User: The target is the mercuric resistance operon regulatory protein: MKFRIGELADKCGVNKETIRYYERLGLIPEPERTEKGYRMYSQQTVDRLHFIKRMQELGFTLNEIDKLLGVVDRDEAKCRDMYDFTILKIEDIQRKIEDLKRIERMLMDLKERCPENKDIYECPIIETLMKK
The starting antibody Fv is: VH: EVQLVESGGGLVQPKGSLKLSCAASGFLFLFRSMNWVRQAPGKGLEWVARIQLLLFGGATYYADSVKDRFTISRDDSQSMLYLQMNNLKTEDTAMYYCVREDLYHTRHAIMALFNYWGQGTLVTVSA VL: DIQMTQSTSSLSASLGDRVTISCRASQDIWKELNWYQQKPDGTVKVLIYYASNLQSGVPSRFSGSGSGTDYSLTISNLEQEDIATYFCQQTEDEPYTFGGGTKLEIK

This is the structural model for those sequences.
Amino acid sequence: MKFRIGELADKCGVNKETIRYYERLGLIPEPERTEKGYRMYSQQTVDRLHFIKRMQELGFTLNEIDKLLGVVDRDEAKCRDMYDFTILKIEDIQRKIEDLKRIERMLMDLKERCPENKDIYECPIIETLMKK
Amino acid sequence: EVQLVESGGGLVQPKGSLKLSCAASGFLFLFRSMNWVRQAPGKGLEWVARIQLLLFGGATYYADSVKDRFTISRDDSQSMLYLQMNNLKTEDTAMYYCVREDLYHTRHAIMALFNYWGQGTLVTVSA
Amino acid sequence: DIQMTQSTSSLSASLGDRVTISCRASQDIWKELNWYQQKPDGTVKVLIYYASNLQSGVPSRFSGSGSGTDYSLTISNLEQEDIATYFCQQTEDEPYTFGGGTKLEIK
Repeated sequence: MKFRIGELADKCGVNKETIRYYERLGLIPEPERTEKGYRMYSQQTVDRLHFIKRMQELGFTLNEIDKLLGVVDRDEAKCRDMYDFTILKIEDIQRKIEDLKRIERMLMDLKERCPENKDIYECPIIETLMKK
Repeated sequence: EVQLVESGGGLVQPKGSLKLSCAASGFLFLFRSMNWVRQAPGKGLEWVARIQLLLFGGATYYADSVKDRFTISRDDSQSMLYLQMNNLKTEDTAMYYCVREDLYHTRHAIMALFNYWGQGTLVTVSA
Repeated sequence: DIQMTQSTSSLSASLGDRVTISCRASQDIWKELNWYQQKPDGTVKVLIYYASNLQSGVPSRFSGSGSGTDYSLTISNLEQEDIATYFCQQTEDEPYTFGGGTKLEIK
């Protein structure tokens, strides 16, 4: 199944400029065109864009994402640094997990201080956050 | 070296069940979509099921002929691919191949390519 | 589903010949077509991807062409090791369907 750039943008929740930027970076291929010159993107490109967007939301840089895609694409030049990348990225992820666990504990403590009724306007925590 | 070793085939009666396994080695299994392809005796190749690499969502896909009867799954920690086959029919008799799918990024397309095939495991469904 | 048709189920040819195997799709597949070789012992390998790209390690006497719905595999200077069954496969849309195969024999 093929998609025009507007359909691809809608399906992936990005704008057309972002798609063209990823094309220029080589993260997605420059697609085949119709006889009238329209770009036609595949479902594989949709899946790749969803992956790119999700990894950026998780704090991966485009360079790091390109390395991961290099393994998927069997691009040996992009894979050469994978060992060092993997080690450094695992450490970074472990630190983020620790930070999120601390935040979770803080929120659980705050939740325990809320009234049992859980009315949003009766909770001191929510009142404090909303005043700011 | 890439190796795909299927097992779990055998003789089974109609309406029976069988679970196929594929042990993968020599590559990063987590980074590959995997497929089952079958070949009935004297016949051509028929795609059966696909499971997407986890990084891209791990979605499963099935041929209409096996939908709701077969379940593809994977264990990335052990580099294992599975095919649970239920309510087997005589037309399910075939050699079943474990297949590694590669994604090739050409200038104009991302291509799915069935690049590595196992030796197959034979499933015979007969009364 | 996209149907893939290989109209010739078997071919006989002599060593050194040039043979062409055809594959037709039921709809435009945008060159998303692969060719596979299955040896008599059952082993399968890729020859061609994206209609015309030669897979690494495959002899240059193999070539692919086509667009739209019509595709072909050409084997030049046929050799004994080319005794096999050849399958086309589309990957434009799931299910990724195969052609019925063309069995190549040497006279």

Expert: Every structure and binding outcome here is predicted rather than measured.

User: The first step is H:R50N (each chain is numbered sequentially, with H: heavy, L: light and target residues unprefixed). H:R50, in CDR-H2, grazes Q44. Which is predicted to bind more tightly, the variant or the starting template?

Expert: The template, by a wide predicted margin. The variant has no reliable docked position, and so faint a contact does not explain the loss.

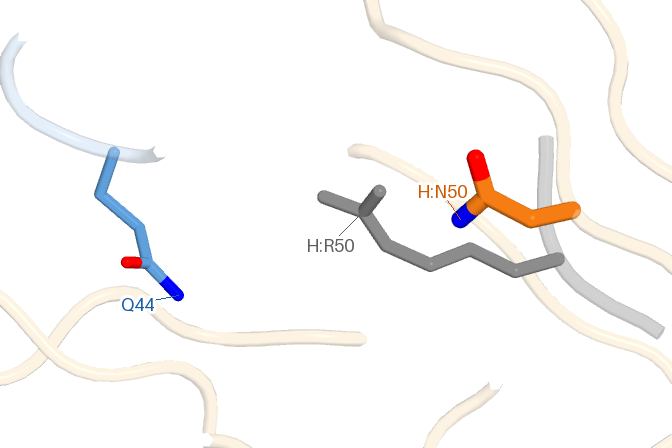
H:R50N beside Q44, with the old side chain gray, the new one orange and target residues blue. Only one of the repeated predictions is pictured each time, with dashes for its possible hydrogen bonds; the description keeps to bonds found in a majority of the models.

User: Is H:F31W+H:L53Y+H:Y104H+L:Y50D expected to weaken the interaction? H:F31 rests against L68 and V71, H:L53 meets V72, and H:Y104 and L:Y50 hydrogen-bond to R74 and E32, respectively.

Expert: Yes, predicted binding falls sharply, and no convincing complex emerges. Larger rings may crowd the hydrophobic patch, or aspartate may repel E32, but no mutation is isolated.

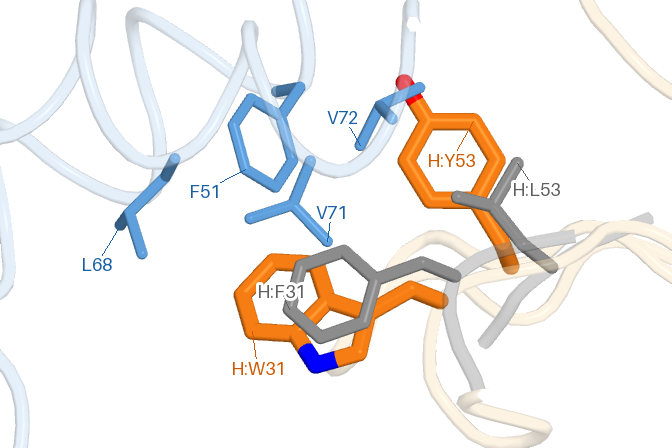
H:F31W+H:L53Y near F51, L68, V71 and V72.

User: In CDR-H3, H:H105 lies against D73. Is H:H105K likely to strengthen predicted binding?

Expert: Yes, the prediction improves, and the mutation joins the template. Lysine keeps D73, reaches P29 and hydrogen-bonds to the G26 backbone. Its long, flexible side chain probably helps it reach that carbonyl, despite positive K78 nearby.

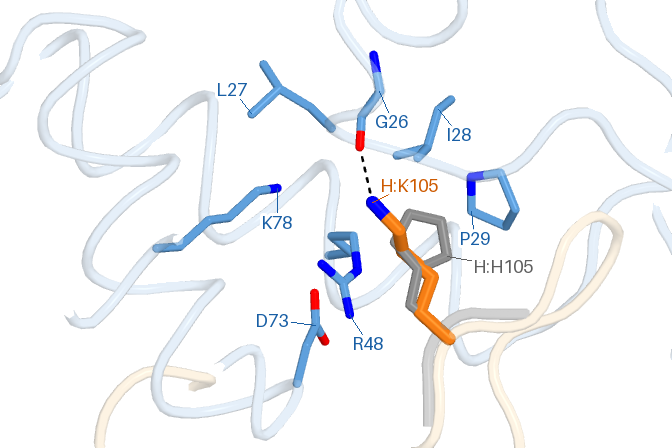
H:H105K among G26, P29, D73 and K78.

User: H:L28, in CDR-H1, only brushes V71. Compare H:L28F with the template: which is expected to bind more tightly?

Expert: Neither; the predictions look equivalent, so leucine stays. Phenylalanine also just skims V71, presumably burying little extra surface.

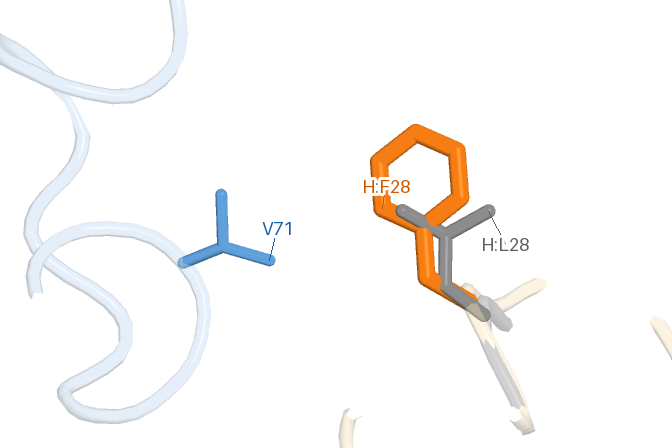
H:L28F beside V71.

User: Does H:Q52N+H:K105Q+H:T106I+L:E92F weaken the predicted interaction? H:Q52 hydrogen-bonds to D47, H:K105 meets G26, P29 and D73, and H:T106 grazes P29. L:E92 bonds to the M1 backbone and salt-bridges K2.

Expert: Yes, the modelled interaction weakens. The D47 and G26 bonds survive, but H:Q105 leaves D73, and L:F92 merely leans on K2. Losing the salt bridge and M1 bonds is one plausible cause among these combined changes.

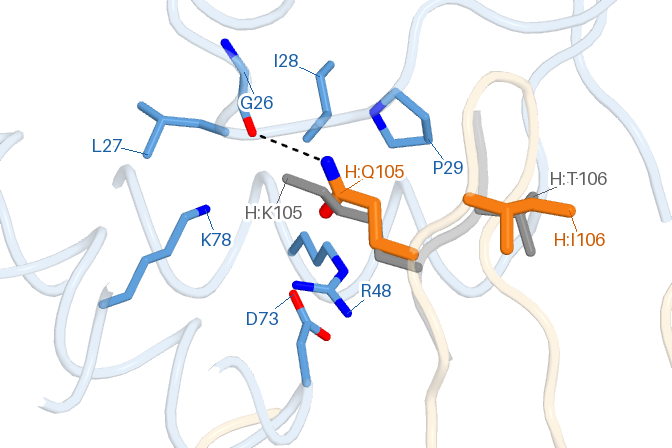
H:K105Q+H:T106I near G26, P29 and D73.

User: H:R32, in CDR-H1, hydrogen-bonds to the V71 and V72 backbones and lies against R74. Is H:R32K expected to strengthen binding?

Expert: No, it is predicted to weaken it. Lysine loses both bonds while remaining near positive R74. In this template, arginine's branched tip apparently bridges the carbonyls better.

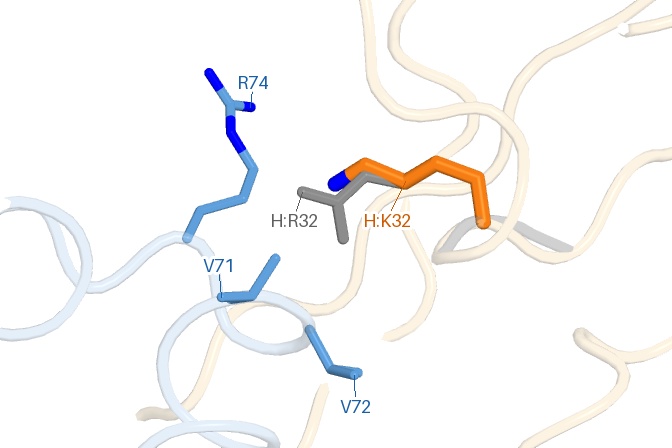
H:R32K with V71, V72 and R74.

User: Which is predicted to bind more tightly, H:F31R+H:R100S+H:D102S+H:Y104K or the template? H:F31 covers L68 and V71. The others surround R74: H:R100 sits close, H:D102 forms a salt bridge and H:Y104 a hydrogen bond.

Expert: The template is computed to bind far better. H:R31, H:S102 and H:K104 all engage D75, while H:S100 finds no lasting partner. These exposed polar contacts may not repay the lost aromatic packing and R74 pairing.

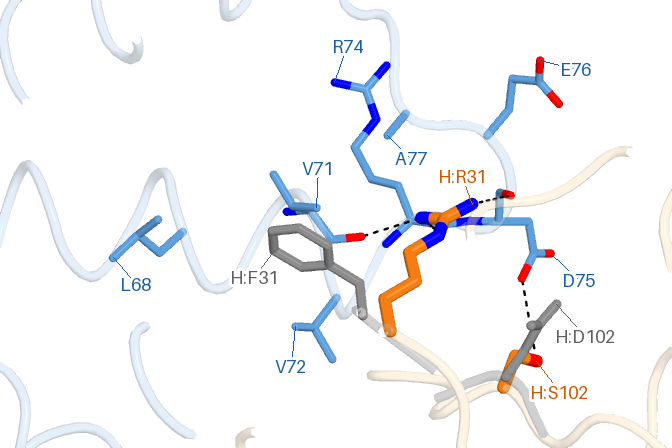
H:F31R+H:D102S near L68, V71, R74 and D75.

User: H:R107, in CDR-H3, scarcely reaches P29 and E30. Does H:R107Q weaken the modelled interaction?

Expert: No, predicted binding is essentially unaffected, and the template stands. Glutamine is equally peripheral, suggesting that this charge matters little.

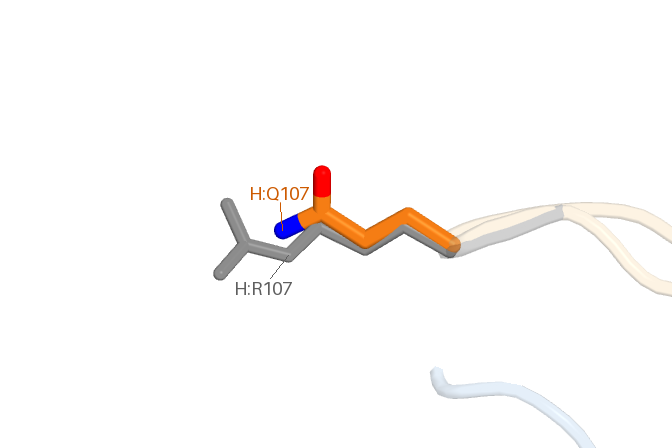
H:R107Q, with no target residue close enough to draw.

User: H:A112, in the same loop, brushes Q44. Is H:A112L expected to strengthen binding?

Expert: Yes, it is predicted to, and the mutation is kept. Leucine still hardly meets Q44, so its direct contacts do not explain the gain. Elsewhere, H:F56 replaces H:L103 against V72, which may reflect an indirect effect on the loops.

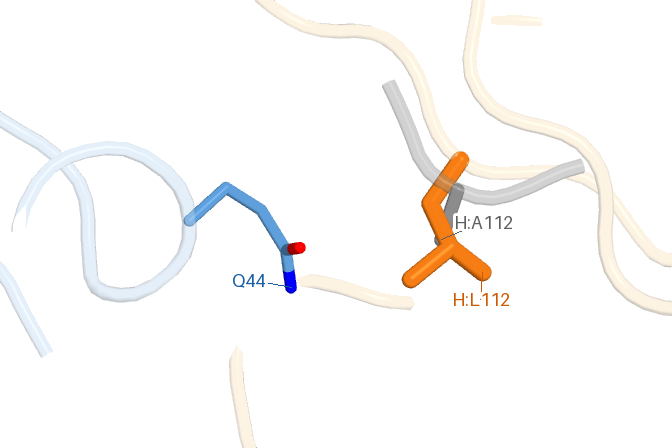
H:A112L beside Q44.

User: Consider H:R32K+H:L103F+H:K105Y+L:E92F. H:R32 bonds to V71 and V72, H:L103 skims Q44 and V72 through R74, H:K105 meets G26, I28 and D73, and L:E92 holds M1 and K2. Is the variant or the template expected to bind more tightly?

Expert: The template, by far, in the predictions. H:F103 settles on V72 and H:Y105 adds contacts, including R48, but the V71 and V72 backbone bonds and position L:92's salt bridge disappear. Added packing seemingly cannot compensate, though individual effects are unresolved.

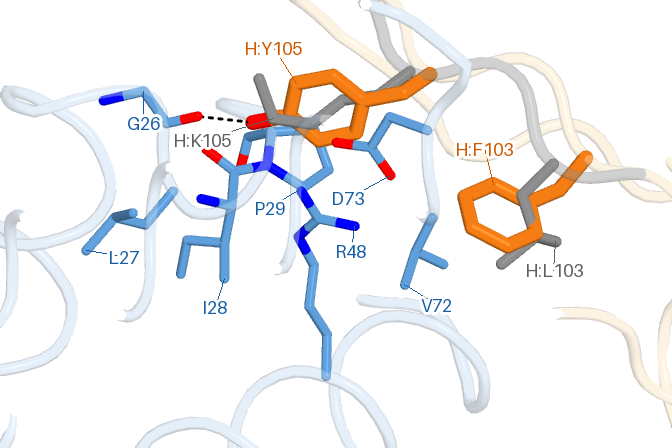
H:K105Y+H:L103F near I28, P29, R48 and V72.

User: Does H:R32K+H:F56Y+H:D102N+H:I110F weaken the predicted interaction? H:R32 has those same backbone bonds, H:F56 touches F51, L69 and V72, H:D102 salt-bridges R74, and H:I110 sits against P29, Q44 and R48.

Expert: No, the modelled interaction tightens, and this becomes the template. H:Y56 lies along D47, R48 and F51 and hydrogen-bonds to R48, while H:F110 adds T45 to isoleucine's contacts. H:K32 bonds to the V72 and R74 backbones, and H:N102 gives up the salt bridge. A fuller fit along the helix bearing R48 may be responsible, but no single mutation can take credit.

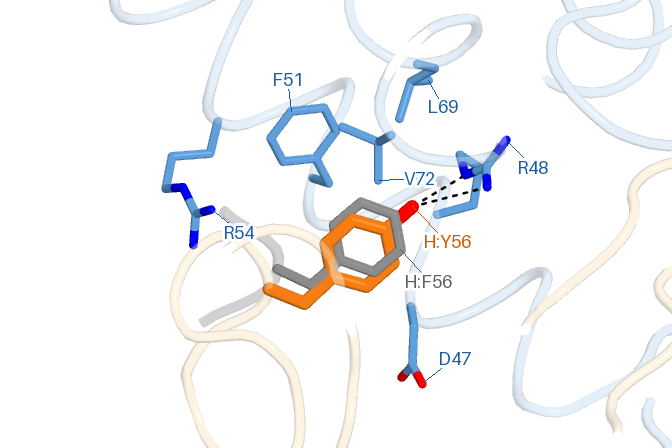
H:F56Y among D47, R48, F51, L69 and V72.

User: H:H108, in CDR-H3, hydrogen-bonds to the E30 backbone and rests on E32. Is H:H108N likely to strengthen predicted binding?

Expert: No, weaker binding is expected. Asparagine only grazes P29 and E30, probably lacking the ring's reach and flat surface.

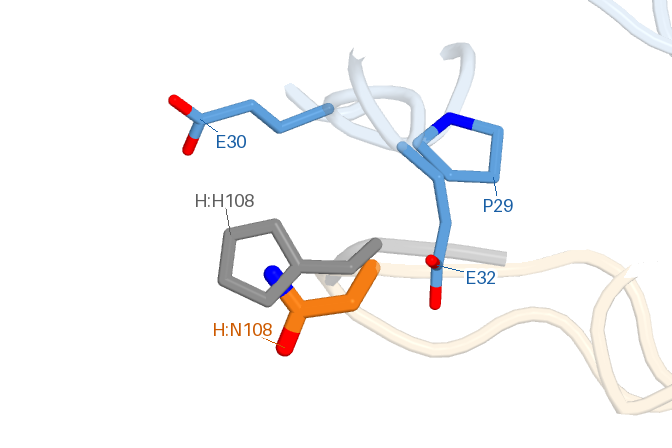
H:H108N near P29, E30 and E32.

User: H:Y56, in CDR-H2, spans D47, R48 and F51. Compare H:Y56D with the template: which is predicted to bind more tightly?

Expert: The template, as modelled. Aspartate loses R48 and F51 and places a negative charge beside D47, so lost packing and repulsion probably both contribute.

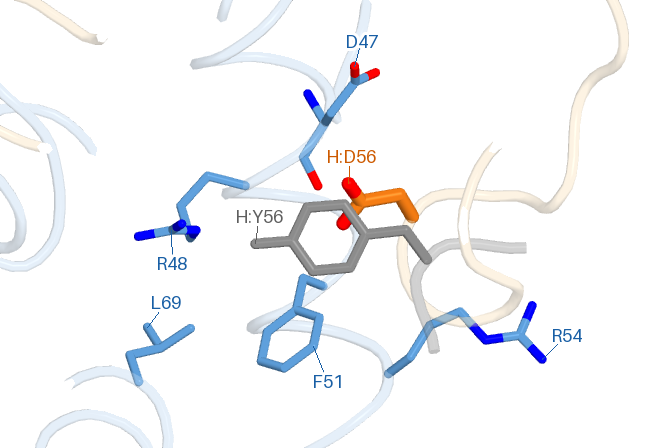
H:Y56D near D47, R48 and F51.

User: H:F31 now contacts V71, V72 and M82. Is H:F31I expected to weaken the interaction?

Expert: No, computed binding is about the same, and phenylalanine stays. Isoleucine retains only V72, and H:K32 and H:Q52 lose their hydrogen bonds. New links from H:R100 to E76 and H:Y104 to D75 may offset that.

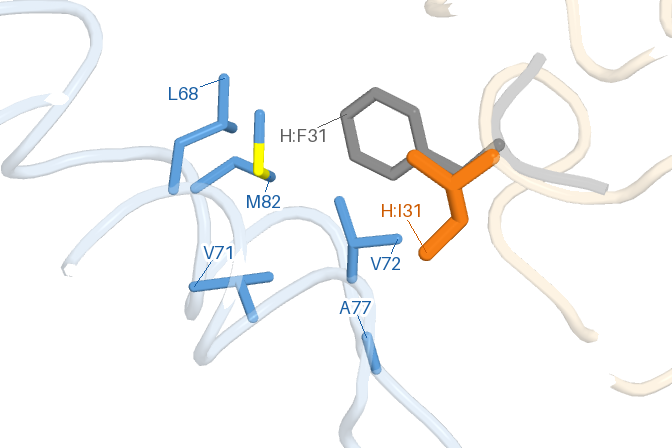
H:F31I near V71, V72 and M82.

User: Which design is best overall?

Expert: The one carrying H:R32K+H:F56Y+H:D102N+H:H105K+H:I110F+H:A112L, predicted to bind far better than the start, with a confidently modelled interface: VH: EVQLVESGGGLVQPKGSLKLSCAASGFLFLFKSMNWVRQAPGKGLEWVARIQLLLYGGATYYADSVKDRFTISRDDSQSMLYLQMNNLKTEDTAMYYCVRENLYKTRHAFMLLFNYWGQGTLVTVSA VL: DIQMTQSTSSLSASLGDRVTISCRASQDIWKELNWYQQKPDGTVKVLIYYASNLQSGVPSRFSGSGSGTDYSLTISNLEQEDIATYFCQQTEDEPYTFGGGTKLEIK

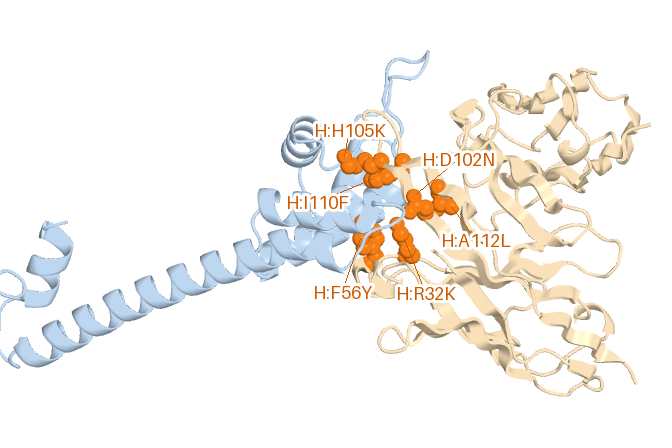
The final complex, with the target pale blue, the binder pale orange and mutated side chains as orange spheres.

User: What does this target want from a binder?

Expert: The predictions favor aromatic side chains along the helix from Q44 to F51, supplied by H:Y56 and H:F110, although their benefit appears only within a group of mutations. Near V72, they favor a hydrophobic residue at H:31, where phenylalanine and isoleucine serve similarly.

They also favor donors long enough to reach the target's loop backbone: H:K105 for G26 and H:H108 for E30. Acidic L:E32 and L:E92 pair with K2, and H:R100 pairs with D75. Leucine is preferred to alanine at H:112 for unclear reasons, while the mutations at H:28 and H:107 change little.

The predictions argue against asparagine at H:50 or H:108 and aspartate at H:56, beside D47. L:E92F is suspect, though seen only in combinations. H:R32K depends on context: it weakens predicted binding alone, yet belongs to the best design.